# Side-chain chemistry at a minibinder interface with a DUF1885 family protein

The site on this DUF1885 family protein posed a problem of mixed chemistry. Exposed aliphatic and aromatic side chains lay beside a helix rich in lysine but interrupted by glutamate, so a binder had to cover nonpolar surface while accommodating charges of both signs.

Target sequence: MSRSAYIKFVEGSTTKQVTLDEVKQQFKRYTEMTSKTGQQLDWDYVHSAFPYTMEEKPEANGQWFYLKGTDEKLYRYILIGVGSRQVEKQTKQPDPENEGQTNVISTTEEENYIQITLSTESTHGDKGKANEFCKYLAKEYKAELHLFNGRVMYYNPRK

Starting minibinder, 64 residues: MKNLSFEEKMALFKKYMPDKYILGIKLAEKFKEIKEIDEEGKYLILIAIDLIDTIKDFFENLDF

Here is the predicted structure of the unmutated complex.
Amino acid sequence: MSRSAYIKFVEGSTTKQVTLDEVKQQFKRYTEMTSKTGQQLDWDYVHSAFPYTMEEKPEANGQWFYLKGTDEKLYRYILIGVGSRQVEKQTKQPDPENEGQTNVISTTEEENYIQITLSTESTHGDKGKANEFCKYLAKEYKAELHLFNGRVMYYNPRK
Amino acid sequence: MKNLSFEEKMALFKKYMPDKYILGIKLAEKFKEIKEIDEEGKYLILIAIDLIDTIKDFFENLDF
Repeated sequence: MSRSAYIKFVEGSTTKQVTLDEVKQQFKRYTEMTSKTGQQLDWDYVHSAFPYTMEEKPEANGQWFYLKGTDEKLYRYILIGVGSRQVEKQTKQPDPENEGQTNVISTTEEENYIQITLSTESTHGDKGKANEFCKYLAKEYKAELHLFNGRVMYYNPRK
Repeated sequence: MKNLSFEEKMALFKKYMPDKYILGIKLAEKFKEIKEIDEEGKYLILIAIDLIDTIKDFFENLDF
């Protein structure tokens, strides 16, 4: 079980990257949607569906924020970050001078992602919510999701 | 704890994801009232499908 899950922006995703503020806006949208669901069910669902406050610390230097549980018995912490890495991508192209042969071209590309991390203080409640939030974000961005258990889910259009 | 019974897993789900547990009850009650599936009904069906996936994910990720 990995401590981090990754929402990777890939070909077919709605965008190539996001800022932390954009991720915060996605959580605000989550609360709007759960409020709508709660209204349809005559229930104050949003407060239990998102049992966190979004918090920042100066030491994060704008690179992450965390969700702080409002009921520490059930929910403690989920860390939210954005990042990028350089990945080597090899593509095959027809050789224009040698019919029937291909050339392998190696390029360096930027892989951007949202990283969701569980701490040693995170609860099973945090794990359940983090999985839910990962799927929500990946669906919204049509991203490639790498979950804590190593499972990969594809929300990007492929082929 | 990969050898937990379904009832034991559901009890843990109720304990750690009480919002989703109650959501299931609320959805079931609402579906009993629906005479025709309109846009709200289609939306709630999608929410129910997501809930089933959430329960499944929770069960697969139990680690005791």

In the starting model, the binder's first helix reached target His124, its second lay across target Leu41, Trp43 and Tyr45, and its third ran from target Thr37 and Gln40 to Lys135 and Lys139. Each mutant was built from, and compared with, the best design so far, and all mutations were in the binder. All structures and outcomes came from computation rather than measurement.

## 1. Tyr43Ala

Tyr43Ala was predicted to be neutral. The tyrosine, in the third helix, had hydrogen-bonded to target Thr37 and the backbone of Met33 while resting against Thr37 and Gln40. Alanine only grazed target Gln40, but binder Ile47 now met Thr37 and binder Glu40 gained a backbone hydrogen bond with Gln40, which may have compensated. Tyrosine was retained.

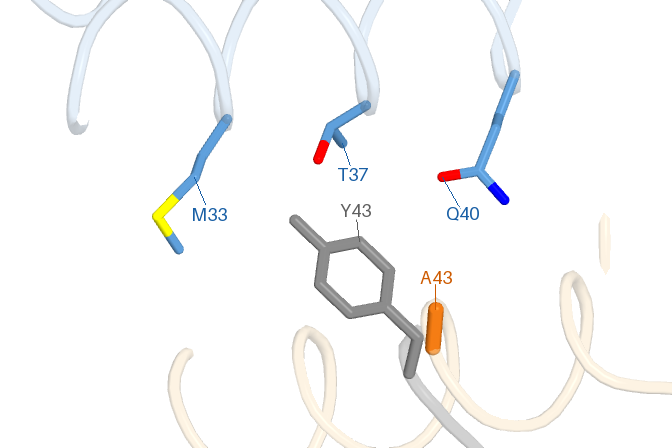
Tyr43Ala, with the old side chain in gray, the new one in orange, and target Met33, Thr37 and Gln40 in blue. Throughout, dashed lines are the polar contacts of just the one model drawn; a bond that most other predictions lack is treated as absent in the text.

## 2. Asp38Ser

Asp38Ser left predicted binding essentially unchanged and was not kept. Neither side chain made a lasting contact with the target from this loop, consistent with the charge mattering little there.

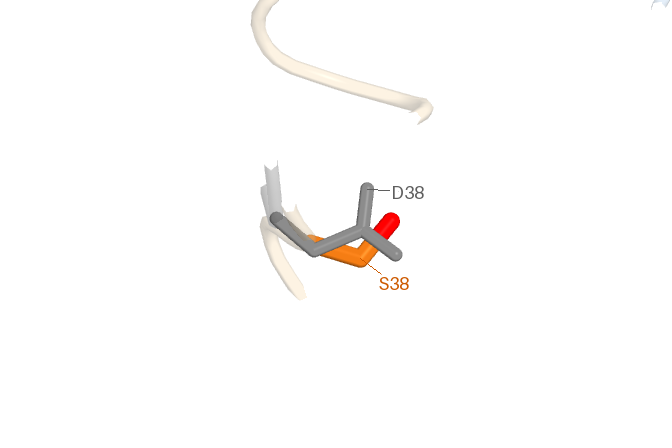
Asp38Ser, with no target residue near enough to be drawn.

## 3. Asp50Asn

With Asp50Asn the modelled interface improved, and the mutation was carried forward. A salt bridge from the third helix to target Lys139 became a hydrogen bond. An amide generally costs less to desolvate than a carboxylate, so asparagine may have engaged the lysine more cheaply.

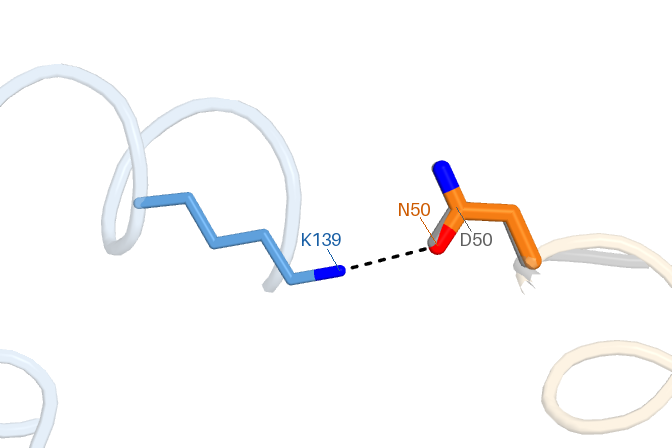
Asp50Asn beside target Lys139.

## 4. Phe58Pro + Asn61Tyr + Leu62Ile + Phe64Asp

The mutant Phe58Pro + Asn61Tyr + Leu62Ile + Phe64Asp was a poorer predicted binder. Binder Phe58 and Leu62 had both leaned on target His124; proline lost contact and isoleucine shifted to Lys127. Tyr61 only brushed target Asn149, Asp64 gave up the phenylalanine's contacts with Arg3 and Asn149, and binder Asp57 lost its bonds to target Asn131 and Lys135. Proline may have distorted the third helix, although its effect was not isolated.

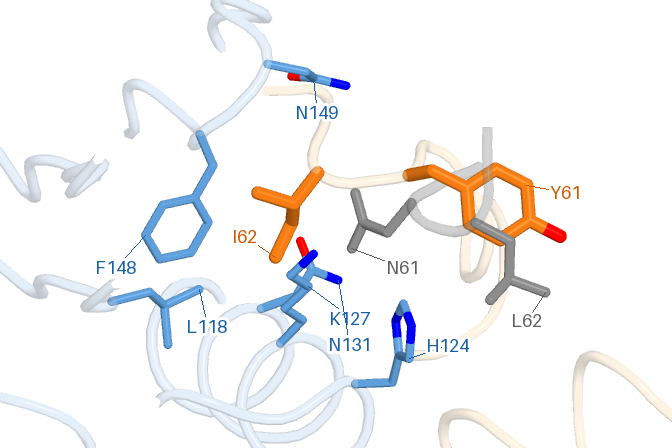
Asn61Tyr and Leu62Ile near target His124, Lys127, Asn131 and Asn149.

## 5. Tyr16Thr + Phe58Tyr

Tyr16Thr + Phe58Tyr was expected neither to help nor to hurt, and was set aside. Tyr16, in the first helix, had touched target Leu74, His124 and Gly125 and made a backbone hydrogen bond with Tyr75. Threonine kept only His124, and Tyr58 lost contact with that histidine. Gains elsewhere, including a salt bridge from binder Asp53 to target Lys139, possibly balanced these losses.

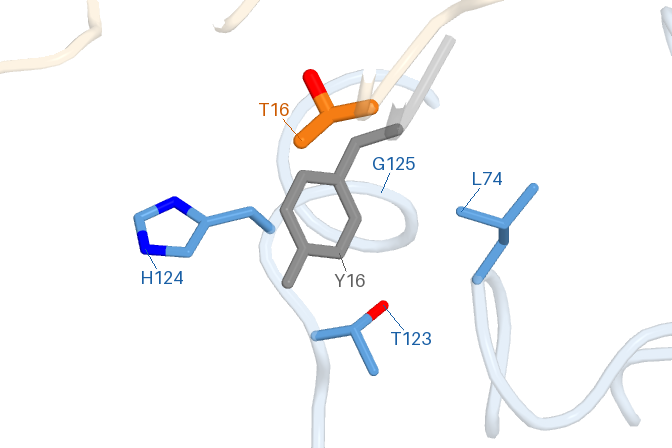
Tyr16Thr with target Leu74, Thr123, His124 and Gly125.

## 6. Lys30Leu + Leu44Ile

Lys30Leu + Leu44Ile was predicted to weaken binding. Both original residues had lain against target Leu41, from the second and third helices respectively. Leu30 preserved that contact, but Ile44 did not, and binder Leu27 also withdrew from it. Thinner coverage of this nonpolar side chain was a plausible cause, perhaps because the β-branched isoleucine fitted less well.

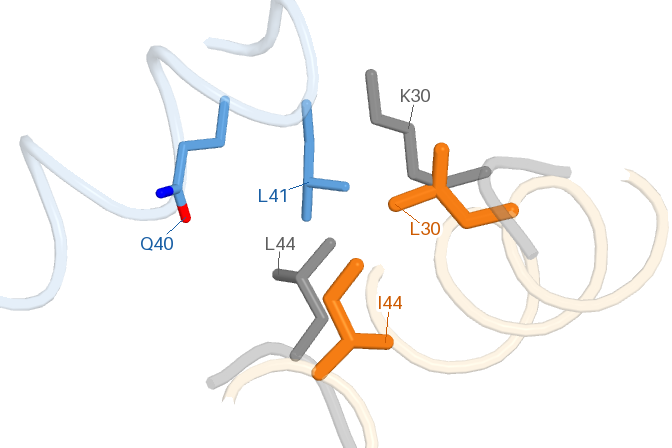
Lys30Leu and Leu44Ile around target Gln40 and Leu41.

## 7. Asn61Asp

The modelled interface deteriorated with Asn61Asp. Asparagine, late in the third helix, had only skimmed the target, whereas aspartate formed a salt bridge with target Lys127 and a hydrogen bond with Asn131. Binder Asp57 meanwhile lost its own bond to Asn131. The new contacts did not explain the decline; the cost of desolvating another carboxylate may have outweighed them.

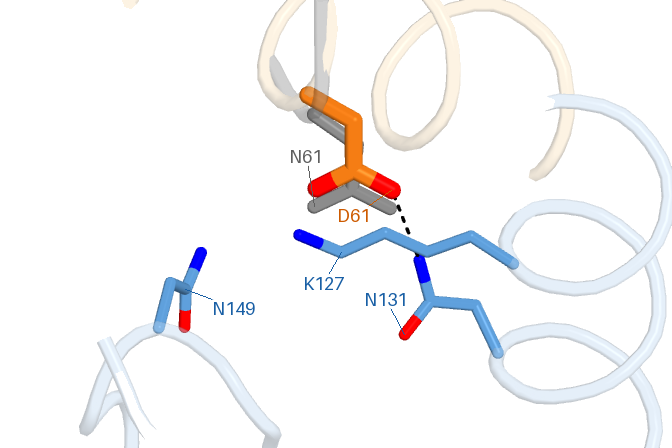
Asn61Asp with target Lys127, Asn131 and Asn149.

## 8. Glu40Gln + Phe64Gln

Glu40Gln + Phe64Gln was predicted to be beneficial and became the best design so far. Both positions nevertheless loosened their contacts: binder residue 40 with target Gln40, and terminal residue 64 with target Arg3 and Asn149. Binder Asp53 gained a salt bridge to target Lys135, while binder Asp57 lost bonds to Asn131 and Arg151. These exchanges offered no clear reason for the gain.

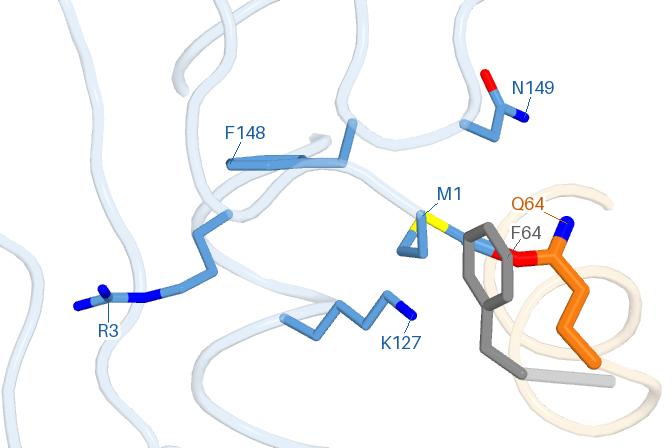
Phe64Gln near target Arg3, Lys127, Phe148 and Asn149.

## 9. Tyr16Ile + Lys30Thr + Asp57His + Glu60Ala

Tyr16Ile + Lys30Thr + Asp57His + Glu60Ala was predicted to be strongly deleterious. Previously, Tyr16 had sat between target Leu74 and His124, Lys30 had touched Leu41, Asp57 had paired with Lys135, and Glu60 had just reached Arg151. The mutant could not be placed reliably on the target, so its contacts were unknown. Disturbing several parts of the interface at once may have been too much to absorb.

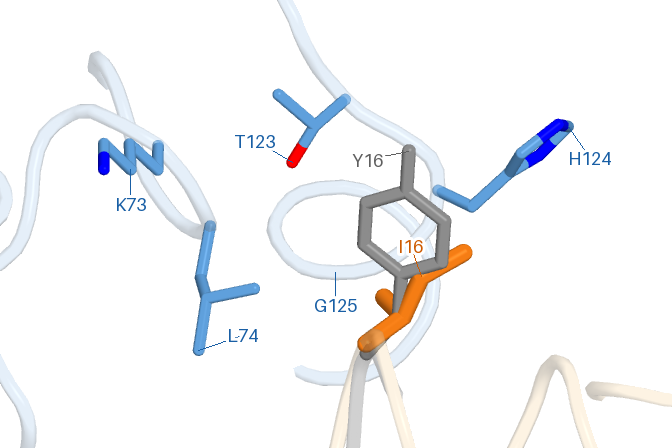
Tyr16Ile, with the mutant laid onto the earlier design's pose, near target Leu74, Thr123, His124 and Gly125.

## 10. Tyr43Leu + Leu44Lys

Tyr43Leu + Leu44Lys was expected to hurt binding. Leu43 lost the tyrosine's contacts with target Thr37 and Gln40, and Lys44 scarcely reached target Leu41, against which leucine had rested. Since alanine had been tolerated at position 43, the likelier cause was the charged residue at 44 beside nonpolar surface, though the two were not separated.

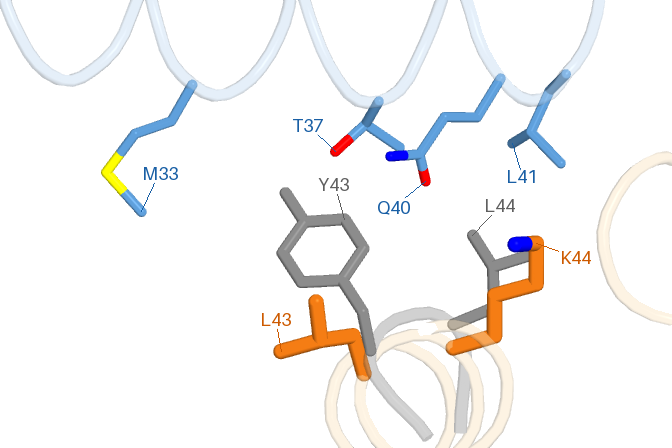
Tyr43Leu and Leu44Lys with target Met33, Thr37, Gln40 and Leu41.

## 11. Lys20Arg + Leu27Val + Asp53Glu + Leu62Gly

With Lys20Arg + Leu27Val + Asp53Glu + Leu62Gly, the modelled interface deteriorated sharply. Arginine preserved the lysine's hydrogen bond to target Tyr45 and salt bridge to Glu132. The smaller Val27 and Gly62, however, hardly reached target Leu41 and His124, respectively. Glu53 lost the bridge to target Lys135, and binder Leu44 also left Leu41. The accumulated losses probably mattered, but no single mutation could be blamed.

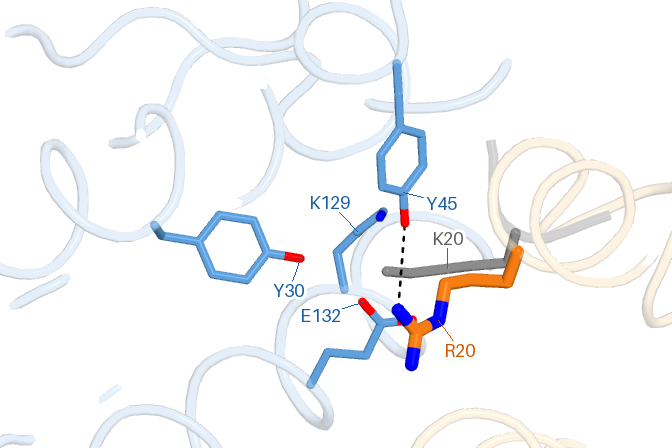
Lys20Arg among target Tyr30, Tyr45, Lys129 and Glu132.

## 12. Met1Thr + Tyr16His + Asp19Leu + Ile22Trp

Met1Thr + Tyr16His + Asp19Leu + Ile22Trp gave a far poorer predicted binder, with no dependable bound arrangement. Binder Met1 and Tyr16 had both contacted target His124, Asp19 had paired with target Lys129, and Ile22 had lain against target Trp43. Leucine could not maintain a salt bridge and tryptophan might have crowded Trp43, but both explanations remained conjectural.

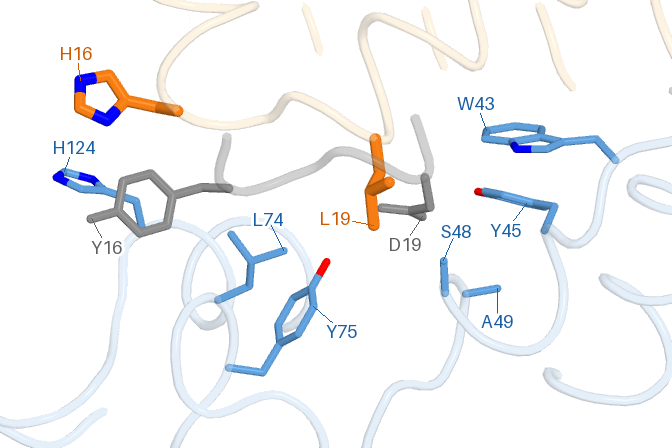
Asp19Leu and Tyr16His near target Trp43, Tyr45, Ser48, Leu74 and His124.

## 13. Asp19Asn

Asp19Asn alone was predicted to weaken binding greatly. The amide, early in the second helix, stayed against target Tyr45 and Ser48 but lost Ala49 and the salt bridge to Lys129. Binder Leu23 also parted from Tyr45. Because the two side chains are nearly the same size, the result pointed to a need for the negative charge, despite nearby target Glu132. The same substitution had been favorable at position 50, so the value of a salt bridge appeared to depend on its surroundings.

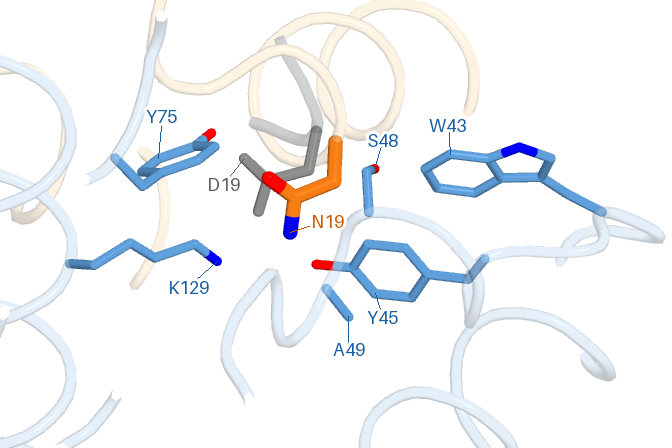
Asp19Asn with target Tyr45, Ser48, Ala49 and Lys129.

## 14. Gln64Phe

The reversion Gln64Phe was predicted to be neutral, and glutamine stayed. Where glutamine had only grazed target Asn149, phenylalanine contacted Arg3, Leu118, Lys127 and Phe148 and made a backbone hydrogen bond with Lys127. Binder Asp53 lost its bridge to target Lys135. The extra terminal packing brought no net benefit, suggesting that Glu40Gln had supplied the gain in mutant 8.

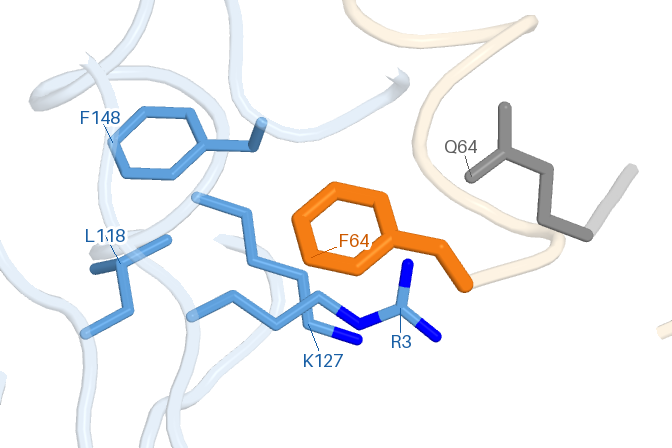
Gln64Phe, with the old binder laid onto the new pose, beside target Arg3, Leu118, Lys127 and Phe148.

## 15. Leu12Tyr + Glu33Lys + Ile47Val + Thr54Ile

Leu12Tyr + Glu33Lys + Ile47Val + Thr54Ile was predicted to strengthen binding, and all four were carried forward. Tyr12 reached target His124 and Ile54 met target Glu132, both from positions that had lacked stable contacts. Val47 settled against target Thr37, which isoleucine had only brushed, while residue 33 remained out of contact. Broader packing was a reasonable explanation, although the individual contributions were unresolved.

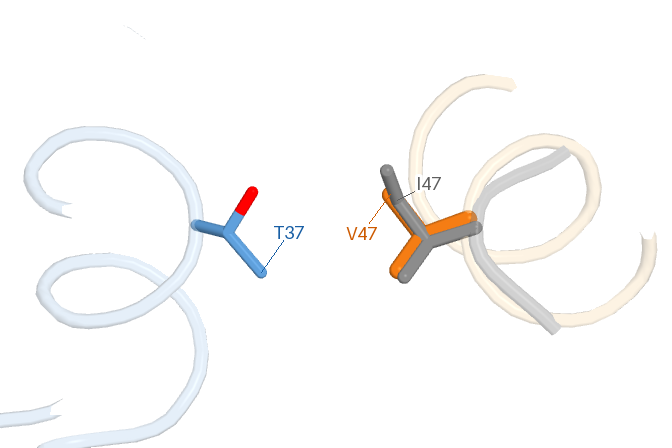
Ile47Val beside target Thr37.

## 16. Tyr12Leu + Gln40Glu + Leu46Gln + Asn61Asp

Predicted binding changed little with Tyr12Leu + Gln40Glu + Leu46Gln + Asn61Asp, which was not adopted. Leu12 lost target His124, binder Glu40 still touched target Gln40, and residue 46 stayed clear of the interface. Asp61 again bonded to target Lys127 and Asn131. Since Asn61Asp alone had been unfavorable and glutamine at 40 apparently favorable, these effects either depended on background or were offset here.

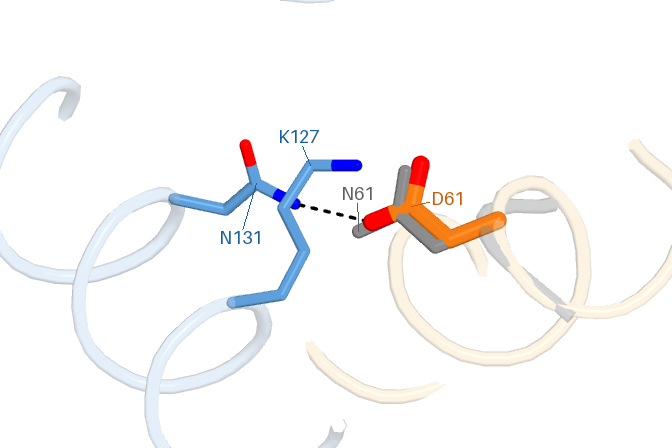
Asn61Asp with target Lys127 and Asn131.

## 17. Ala28Thr + Gln40Glu + Asn50Asp + Gln64Phe

Ala28Thr + Gln40Glu + Asn50Asp + Gln64Phe was predicted to be deleterious. Residue 28 remained out of contact, and binder Glu40 stayed against target Gln40. Asp50 recovered its bridge to target Lys139, and Phe64 nestled among target Arg3, Leu118, Lys127 and Phe148. In the first helix, however, binder Tyr12 lost target His124, and Tyr16 lost Tyr75 and Gly125. The decline was consistent with the earlier preference for amides at 40 and 50, without isolating either.

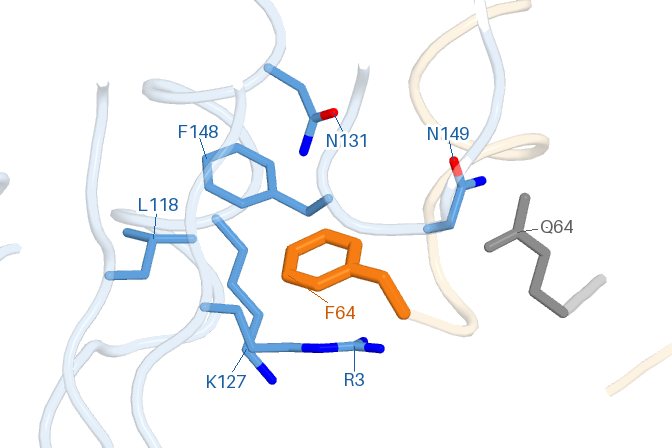
Gln64Phe, with the old binder laid onto the new pose, near target Arg3, Leu118, Lys127 and Phe148.

## 18. Lys15Glu + Tyr16Ile

Lys15Glu + Tyr16Ile was expected to hurt binding. Glu15 lost a marginal contact with target Leu74, and Ile16 kept only target His124 among the tyrosine's partners. Threonine had been tolerated with the same reduced contact, but here binder Tyr12 and Phe58 also left His124, and Met17 left target Lys129. This wider loosening, or the charge reversal at 15, may have made the difference.

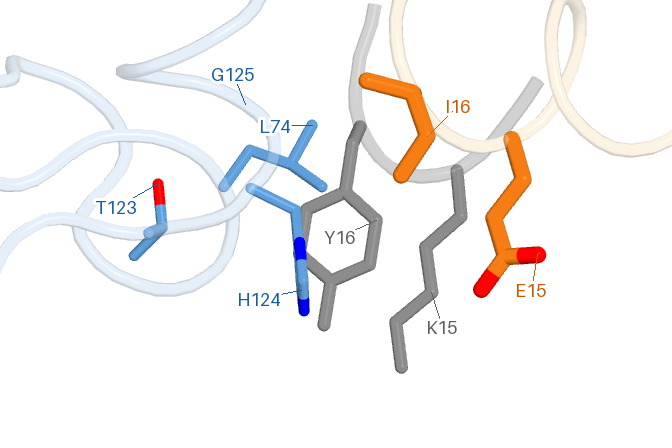
Tyr16Ile and Lys15Glu with target Leu74, Thr123, His124 and Gly125.

## What the predictions favor

The best design overall was mutant 15, a far better predicted binder than the starting sequence, with a confidently modelled interface. It carried Leu12Tyr + Glu33Lys + Glu40Gln + Ile47Val + Asp50Asn + Thr54Ile + Phe64Gln.

Final sequence: MKNLSFEEKMAYFKKYMPDKYILGIKLAEKFKKIKEIDEQGKYLILVAINLIDIIKDFFENLDQ

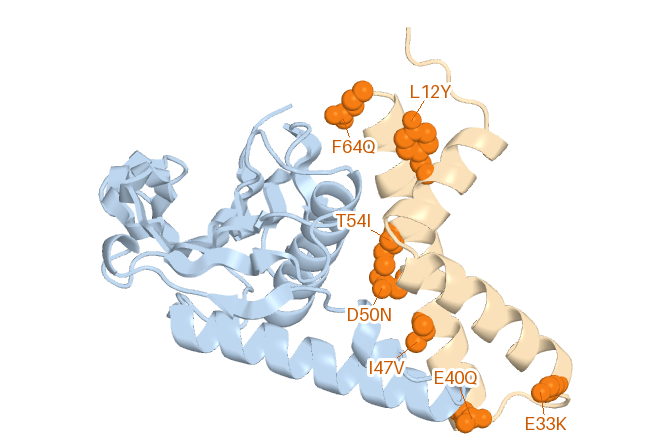
The final complex, with the target in pale blue, the binder in pale orange, and side chains that differ from the start as orange spheres.

The predictions most clearly favored a carboxylate at binder position 19, facing target Lys129. Beside it, binder Lys20 bonded to target Tyr30, Tyr45 and Glu132, while Ile22 and Leu23 covered target Trp43, although none was tested alone. Leucines at binder positions 27 and 44 appeared to suit target Leu41, since mutants that included a shorter, β-branched or charged replacement all fared worse. Binder Tyr12, Tyr16, Phe58 and Leu62 surrounded target His124. Bulky aromatic or aliphatic residues seemed the safer choice there, though some substitutions were tolerated; proline and glycine appeared only in poorer mutants.

Along the third helix, the predictions favored a neutral amide at 50 and, less certainly, at 40. Nonpolar Val47 and Ile54 belonged to a beneficial set, while Asp53, Asp57 and Glu60 offered acidic partners to target Lys135 and Arg151. Binder positions 38, 43 and 64 were comparatively permissive. The models argued against neutralizing Asp19, uncovering target Leu41, or adding an acid merely because a target lysine was within reach.